Tuning a nanobody against a DUF4180 protein

A phenylalanine near the end of a helix is the landmark of this site on a DUF4180 domain-containing protein from Rhizobiaceae. Around it lie a tyrosine, a histidine and several charged side chains. The binder is a nanobody, and both chains are numbered sequentially.

Target: MTNTMEIAGTNVLVLAVDGPPIATEADGNDVISEAFSTEAQLIAIPVERLGPDFLRLETRLAGTVFQKFVNYHLRCAIVGDIAPLLENSKALTDFVRETNKGRSIWFLASLDDLRAKLTRMSA

Starting nanobody: QVKLQQSGGGLVQPGGSLRLSCAASESLTRQTLIGWYRQAPGNQRELVATIRSARFTTYADSVKGRFTISRDNAKNTVYLQMNNLEPGDTAVYYCNLRIFKRGVDPLEYWGQGTQVTVSS

Modelled complex:
């Protein structure tokens, strides 16, 4: 269902594209538990695994889950094409831009982009 | 419920060393995040160090290179080795334990606190 792999010196839990949606705070807790059991430092979540309300900012779901990751010293990459979601939401576009400026949570197009980012941070 | 018993601490001169201990009443597993926090008078409690395993530790910038967190799973105990202590390290130190299980919010436990005083 999911794999761990080492990317640029970081142990990454890569969630499978196929699987239950991350739709609630409890689903976020399940991901955190798996990250601990696999000794992952970073969680790579394909956009296909996000429930339909995850990036609706009025739900506060993304913010809550991301803050938990940060609080428990886990990093997270949302991996995939979110351009369609951004076209109709200035708030989400601003959220993604500001989030990507940090060192913990990123929206990236691919695992290759994740490798590049982690390599730059370790240099 | 998990109980955390702290020991160690005390008065030390600048440049000195202390080792703090935190013994848990239950087994420490991979599902366990353990940390040390400190609180000086008039300040908010701040993170000092965390450990998941020997490979996965974090440190506050102010203590990097001077403090080392470690765990001994056979003794269910976590340690904070504090070297080259400075007056700014004076605080009450608390150990914290979080347990992550599927389907529930993490459980959190705190130790009773241990005073560390760095002064001549």
């Amino acid at each position: 269902m999911t794999n761990t792999m080492e990317i640029a010196g970081t142990n990454v839990l890569v969630l499978a594209v196929d699987g239950p949606p991350i739709a609630t705070e409890a689903d976020g807790n399940d991901v955190i538990s798996e990250a601990f059991s696999t000794e992952a430092q970073l969680i790579a979540i394909p956009v296909e695994r996000l429930g339909p309300d995850f990036l609706r900012l009025e739900t506060r779901l993304a913010g809550t889950v991301f803050q938990k990751f940060v609080n428990y010293h886990l990093r997270c990459a949302i991996v995939g094409d979110i351009a369609p979601l951004l076209e109709n939401s200035k708030a989400l576009t601003d959220f993604v831009r500001e989030t990507n400026k940090g060192r913990s949570i990123w929206f990236l197009a691919s695992l290759d982009d994740l490798r590049a980012k982690l390599t730059r941070m370790s240099a | 419920q998990v109980k955390l018993q702290q020991s160690g601490g005390g008065l030390v001169q600048p440049g000195g060393s202390l080792r703090l201990s935190c013994a848990a009443s239950e087994s420490l597993t991979r599902q366990t995040l353990i940390g040390w926090y400190r609180q000086a008078p008039g300040n908010q409690r701040e993170l000092v160090a965390t450990i998941r395993s020997a490979r996965f530790t974090t440190y506050a910038d102010s203590v990097k290179g001077r403090f080392t967190i470690s765990r001994d799973n056979a003794k269910n105990t976590v340690y904070l080795q504090m070297n080259n202590l400075e007056p700014g390290d004076t605080a009450v130190y608390y150990c914290n334990l979080r347990i992550f299980k599927r389907g529930v919010d993490p459980l959190e436990y705190w130790g009773q606190g241990t005073q560390v005083t760095v002064s001549s």

Every structure and outcome here is a computed prediction, untested by experiment. Each trial edits the template, meaning the best design so far, and is compared with it.

Trial 1. R52F changes a CDR2 arginine that packs against the target's F36 and hydrogen-bonds to the backbone of its A35 and A40. Does the edit improve complementarity at the interface? Prediction: No, binding worsens greatly. The variant has no reliable placement on the target. Phenylalanine might suit an aromatic neighbour, but its ring cannot donate hydrogen bonds to the backbone, which probably matters here.

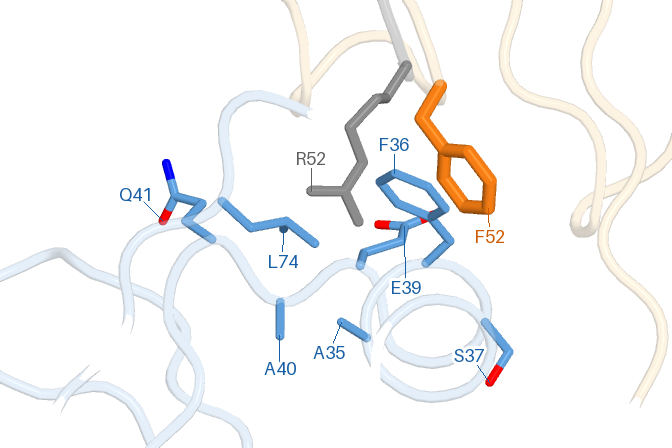
R52F beside the target's A35, F36 and A40, with the old side chain gray, the new one orange and target residues blue. Each close-up shows one of several predicted models, with close polar atoms joined by dashes; the text follows the consensus of the predictions, so the two can differ.

Trial 2. D105E lengthens a CDR3 aspartate that forms a salt bridge with the target's K68, hydrogen-bonds to its N29 and lies near its like-charged E25. What does this do to the strength of the complex? Prediction: It weakens it. The binding arrangement becomes uncertain. The charge is the same, so the extra carbon may put the acid out of register with its partners.

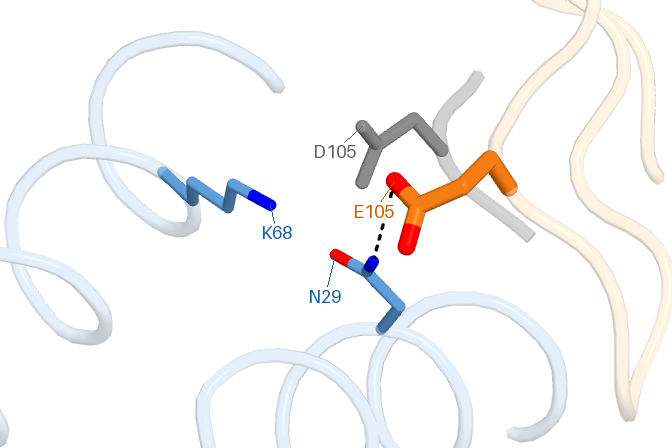
D105E with the target's N29 and K68.

Trial 3. G103Y replaces a CDR3 glycine whose backbone hydrogen-bonds to the target's D30. Does the variant hold on more tightly? Prediction: Seemingly not; its grip loosens sharply. No convincing complex emerges. A large, rigid ring may be hard to accommodate where this loop meets the helix.

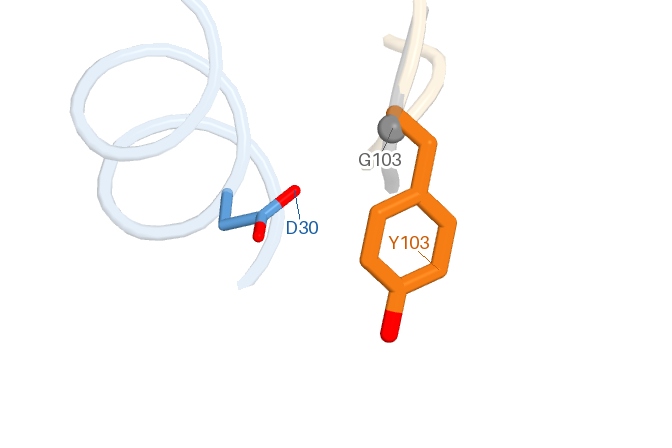
G103Y laid onto the template's pose, next to the target's D30.

Trial 4. R52F and R98Q replace the arginine at the target's A35, F36 and A40, and a CDR3 arginine resting on its Y72. Do they improve the fit? Prediction: No, binding is much worse, and the nanobody's position is unclear. R52F does comparable harm alone, so we learn little about R98Q except that it offers no rescue.

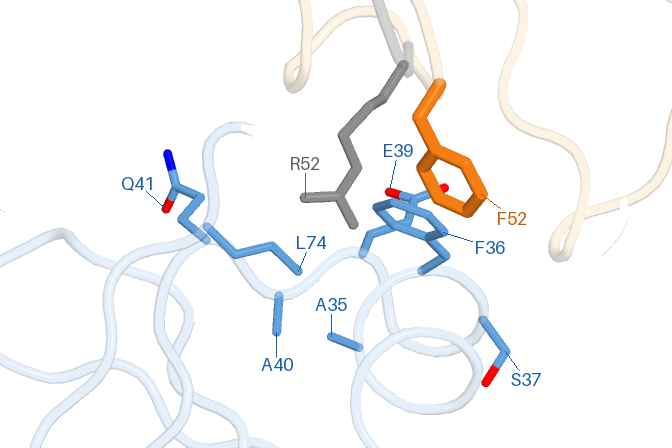
R52F with target residues including A35, F36 and A40.

Trial 5. R30W and P106L alter different loops. In CDR1, R30 hydrogen-bonds to the backbone of the target's S37 and lies against its E39; in CDR3, P106 rests on the target's Y72. How does the pair affect the strength of the complex? Prediction: It weakens it greatly, leaving no dependable structure. Losing the arginine's polar contacts or the proline's rigidity could be responsible, and this trial cannot separate them.

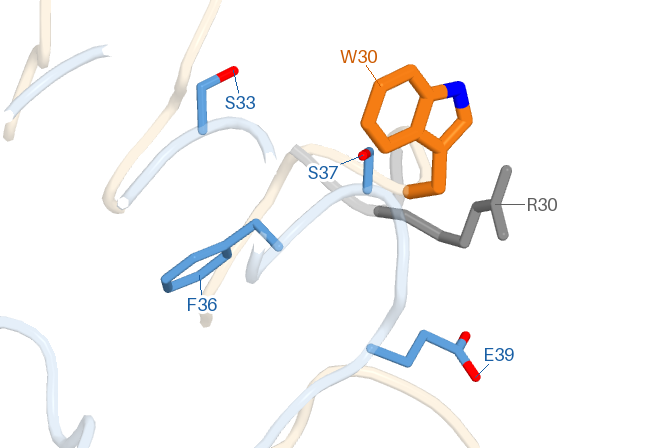
R30W near the target's F36, S37 and E39.

Trial 6. R30W now comes alone, replacing the arginine beside the target's S37 and E39. Does this variant grip more tightly? Prediction: Seemingly not; its hold is far looser, and its placement is doubtful. R30W thus suffices for a large loss, leaving the effect of P106L unknown. A flexible, positive side chain probably suits this acidic edge better than a bulky neutral ring.

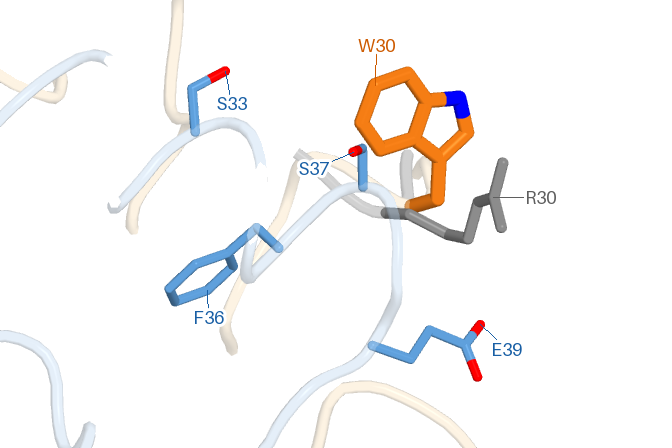
R30W with the target's S33, F36, S37 and E39.

Trial 7. R102L and G103L change CDR3 neighbours that both meet the target's D30, the arginine through packing and a salt bridge, the glycine through its backbone. Does complementarity improve? Prediction: No, binding worsens markedly. The chains find no well-defined arrangement. Leaving D30 without its positive partner is a plausible cause, though neither edit is isolated here.

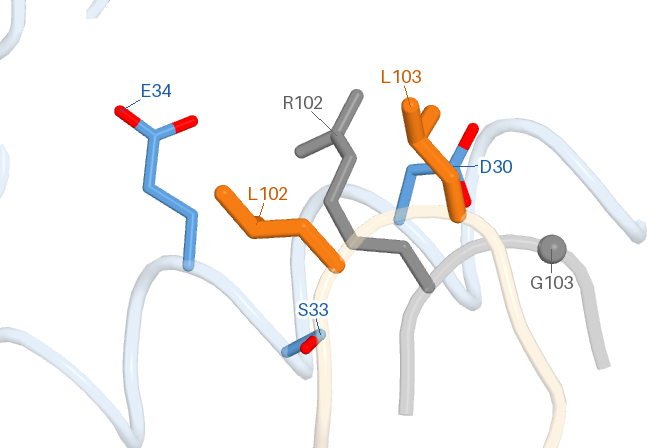
R102L and G103L with the target's D30, S33 and E34.

Trial 8. V104Q replaces a CDR3 valine that only grazes the target's N29. What happens to the strength of the complex? Prediction: It increases. The backbone of Q104 hydrogen-bonds to N29, while the binder's R30 trades its bond to the target's S37 backbone for a salt bridge with E39. Since the new bond at 104 uses the backbone, glutamine may help indirectly, by letting the loop settle differently. V104Q enters the template.

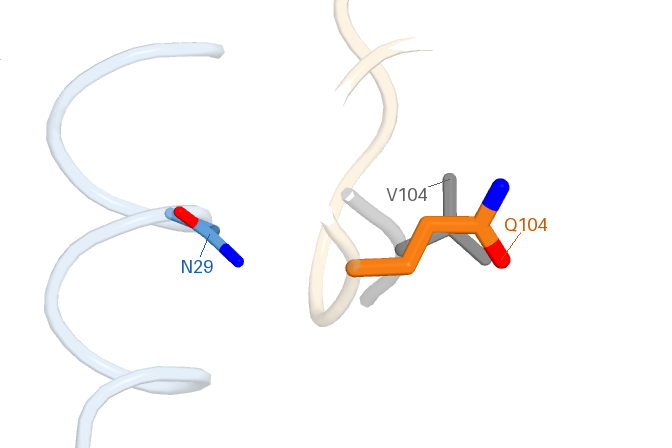
V104Q beside the target's N29.

Trial 9. F100W enlarges the CDR3 ring that packs against the target's I32, F36 and Y72. Is the variant's hold tighter? Prediction: Seemingly not; it slackens greatly. The complex cannot be modelled with confidence. This hydrophobic patch appears to fit phenylalanine closely, with little room for tryptophan's second ring.

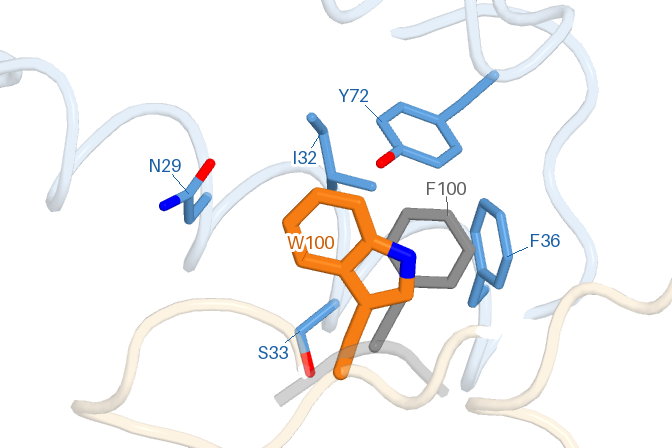
F100W among target residues including I32, F36 and Y72.

Trial 10. Q31N and K101R are both conservative edits. In CDR1, Q31 hydrogen-bonds to the target's S33 and S37 backbone and packs against S37; in CDR3, K101 just brushes the target's N29 and S33. Do they improve complementarity? Prediction: Yes, binding improves. N31 keeps the S37 contacts but loses the bond to S33, R101 remains marginal, and the binder's R30 regains its bond to the S37 backbone. A shorter amide may let CDR1 sit better, but neither edit can be credited alone. Both are carried forward.

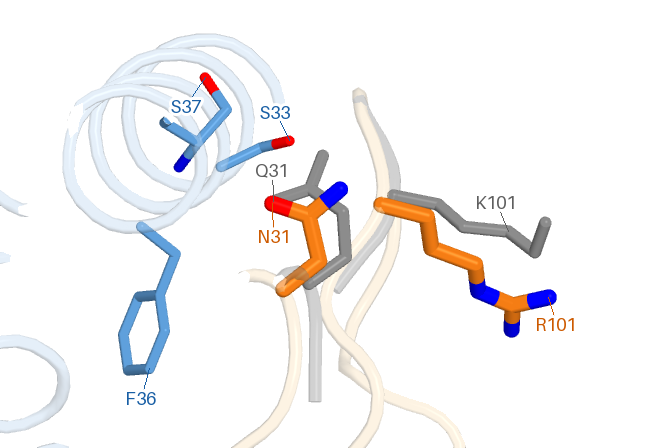
Q31N and K101R with the target's S33, F36 and S37.

Trial 11. F56I replaces a CDR2 ring lying against the target's loop residues E39 and Q41. What does it do to the complex? Prediction: It strengthens it. I56 touches the same residues, so the contacts do not explain the gain. Perhaps a compact, branched side chain nestles against this loop more easily. F56I joins the template.

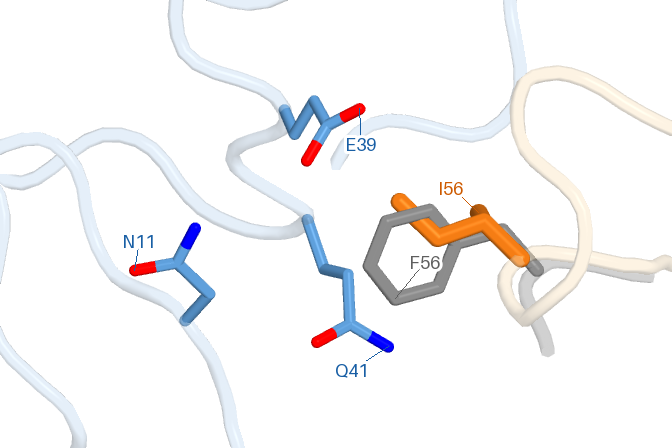
F56I with the target's N11, E39 and Q41.

Trial 12. T58D puts an acid in place of a CDR2 threonine that packs on the target's H73. Does the variant hold on more tightly? Prediction: Seemingly not; its grip loosens. D58 hydrogen-bonds to H73, but the binder's L33 loses its packing against that histidine. The new bond apparently fails to repay the lost packing and the cost of drawing a charge out of water.

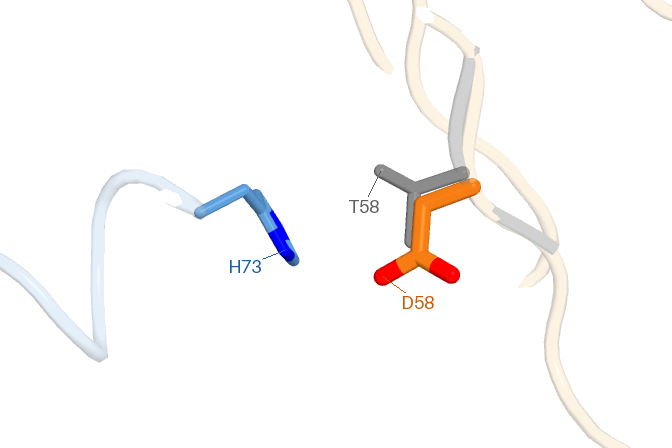
T58D next to the target's H73.

Trial 13. L33Y replaces a CDR1 leucine that now sits against the target's F36 and H73. Does it make the surfaces more complementary? Prediction: No, binding worsens greatly. Y33 packs on F36 and Y72 and hydrogen-bonds to H73, and the binder's R98 gains a bond to Y72. However, the binder's G103 loses its bond to the target's N29, and D105 its salt bridge with K68. The larger ring probably shifts the nanobody, buying local contacts at the expense of CDR3.

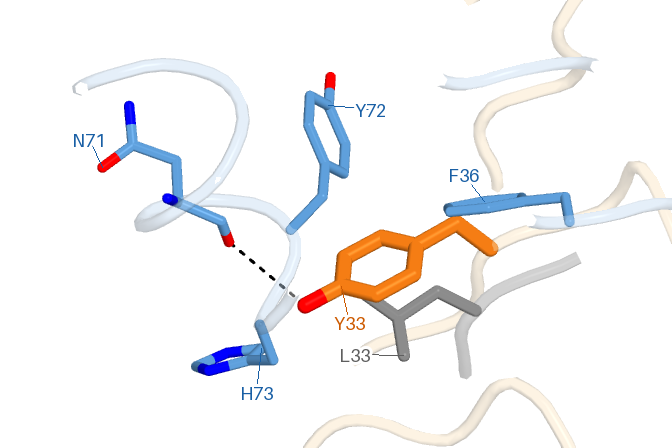
L33Y with the target's F36, N71, Y72 and H73.

Trial 14. R30W is tried on the current template, where the arginine packs against the target's S37 and E39 and forms a salt bridge with the latter. What does it do to the strength of this complex? Prediction: It weakens it severely. Again there is no trustworthy placement, consistent with E39 favoring a positive partner.

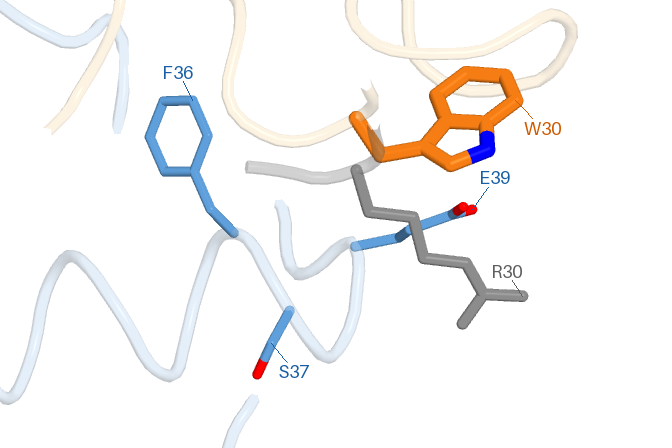
R30W alongside the target's F36, S37 and E39.

Trial 15. G103L comes alone, at a glycine whose backbone now hydrogen-bonds to the target's N29 and D30. Does the variant grip more tightly? Prediction: Seemingly not; its grip stays similar. L103 keeps those bonds and adds packing against the target's A26 and D30, without clear benefit, so the template retains glycine. This casts suspicion on R102L in trial 7, although the template has changed since then.

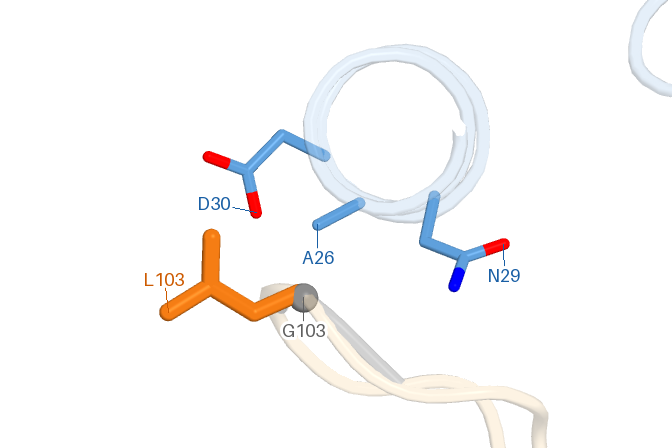
G103L with the target's A26, N29 and D30.

Trial 16. I56Y replaces the isoleucine resting on the target's E39 and Q41. Does the fit improve? Prediction: No, binding worsens. Y56 touches the same residues, and the binder's R52 gains packing against E39, so the contacts offer no explanation. Isoleucine outperforms both phenylalanine and tyrosine, suggesting that shape matters here.

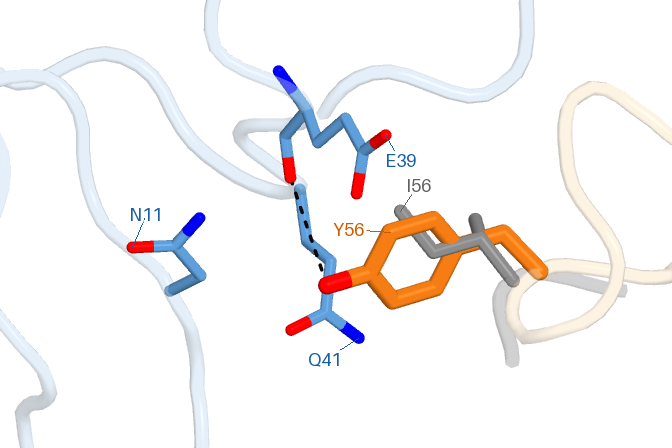
I56Y near the target's N11, E39 and Q41.

Trial 17. R52T shortens the residue that packs on the target's F36 and bonds to its A35 and A40 backbone. How does the strength of the complex respond? Prediction: It falls. T52 scarcely reaches F36, and the backbone bonds vanish. The binder's A54 gains contact with the target's E39, but I56 loses its own, and L33 comes away from the target's H73. Threonine can donate a hydrogen bond, yet it seems too short to do so here.

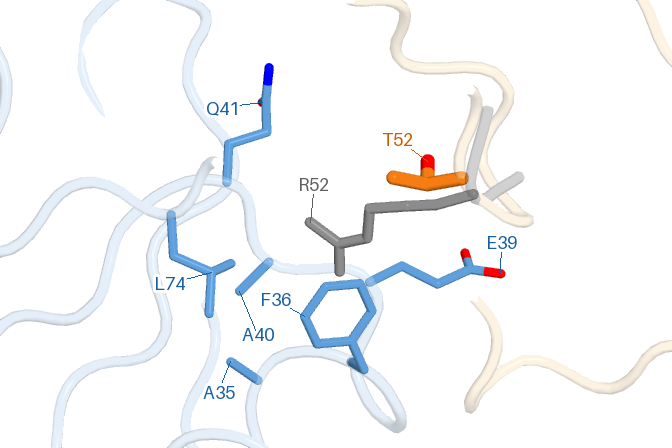
R52T with target residues including A35, F36, E39 and A40.

Trial 18. R52K and F100L preserve charge and hydrophobicity, respectively. R52 meets the target's A35, F36 and A40, and F100 its I32, F36 and Y72. Does this variant hold on more tightly? Prediction: Seemingly not; its grip is far weaker, with no settled binding arrangement. Lysine lacks arginine's broad bonding tip, and leucine may underfill the patch; either or both could be responsible.

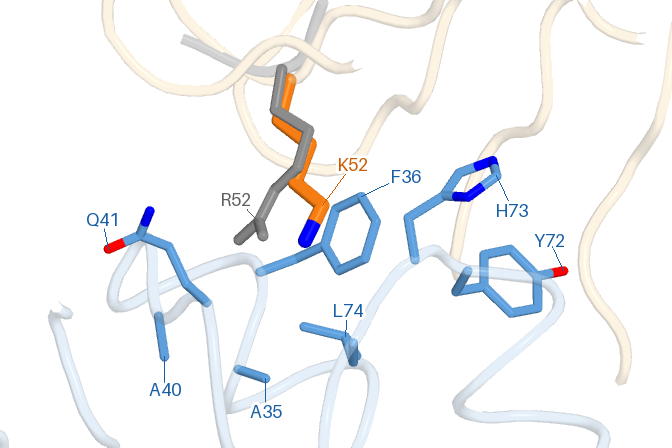
R52K with target residues including A35, F36 and A40.

The best design is the template reached in trial 11, carrying Q31N, F56I, K101R and V104Q. It is predicted to bind far better than the start, and its interface is modelled with confidence.

Final nanobody: QVKLQQSGGGLVQPGGSLRLSCAASESLTRNTLIGWYRQAPGNQRELVATIRSARITTYADSVKGRFTISRDNAKNTVYLQMNNLEPGDTAVYYCNLRIFRRGQDPLEYWGQGTQVTVSS

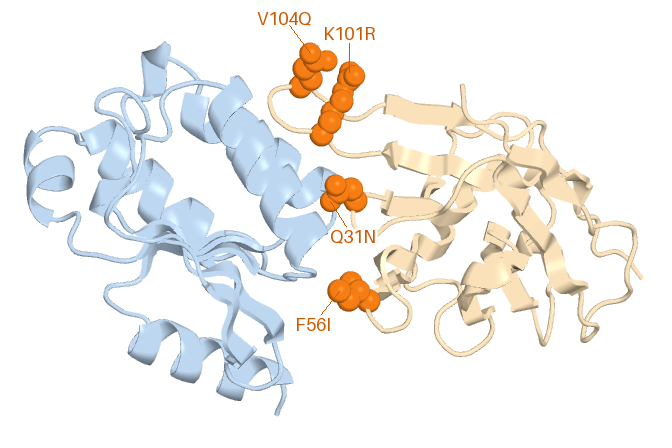
The final complex, with the target pale blue, the binder pale orange and the side chains that differ from the start as orange spheres.

What does this target want? Around its I32, F36, Y72 and H73, the predictions favor closely fitted hydrophobic groups: the binder's F100 and L33, flanked by T50, T58, R98 and P106. They favor arginine at binder position 52 to reach the target's A35 and A40 backbone, and a compact isoleucine at 56 against its E39 and Q41.

At the edges, the favored design pairs charges, setting the binder's R30 against E39, R102 against D30 and a short D105 against K68. The binder's N31 bonds to the target's S37 backbone, while the backbone at binder positions 103 and 104 engages the target's N29 and D30, with glycine or leucine acceptable at 103 and glutamine preferred to valine at 104.

The predictions argue against tryptophan at binder positions 30 and 100, tyrosine at 33, 56 and 103, aspartate at 58, glutamate at 105, and giving up R52. An added contact is worth little if it disturbs those already in place.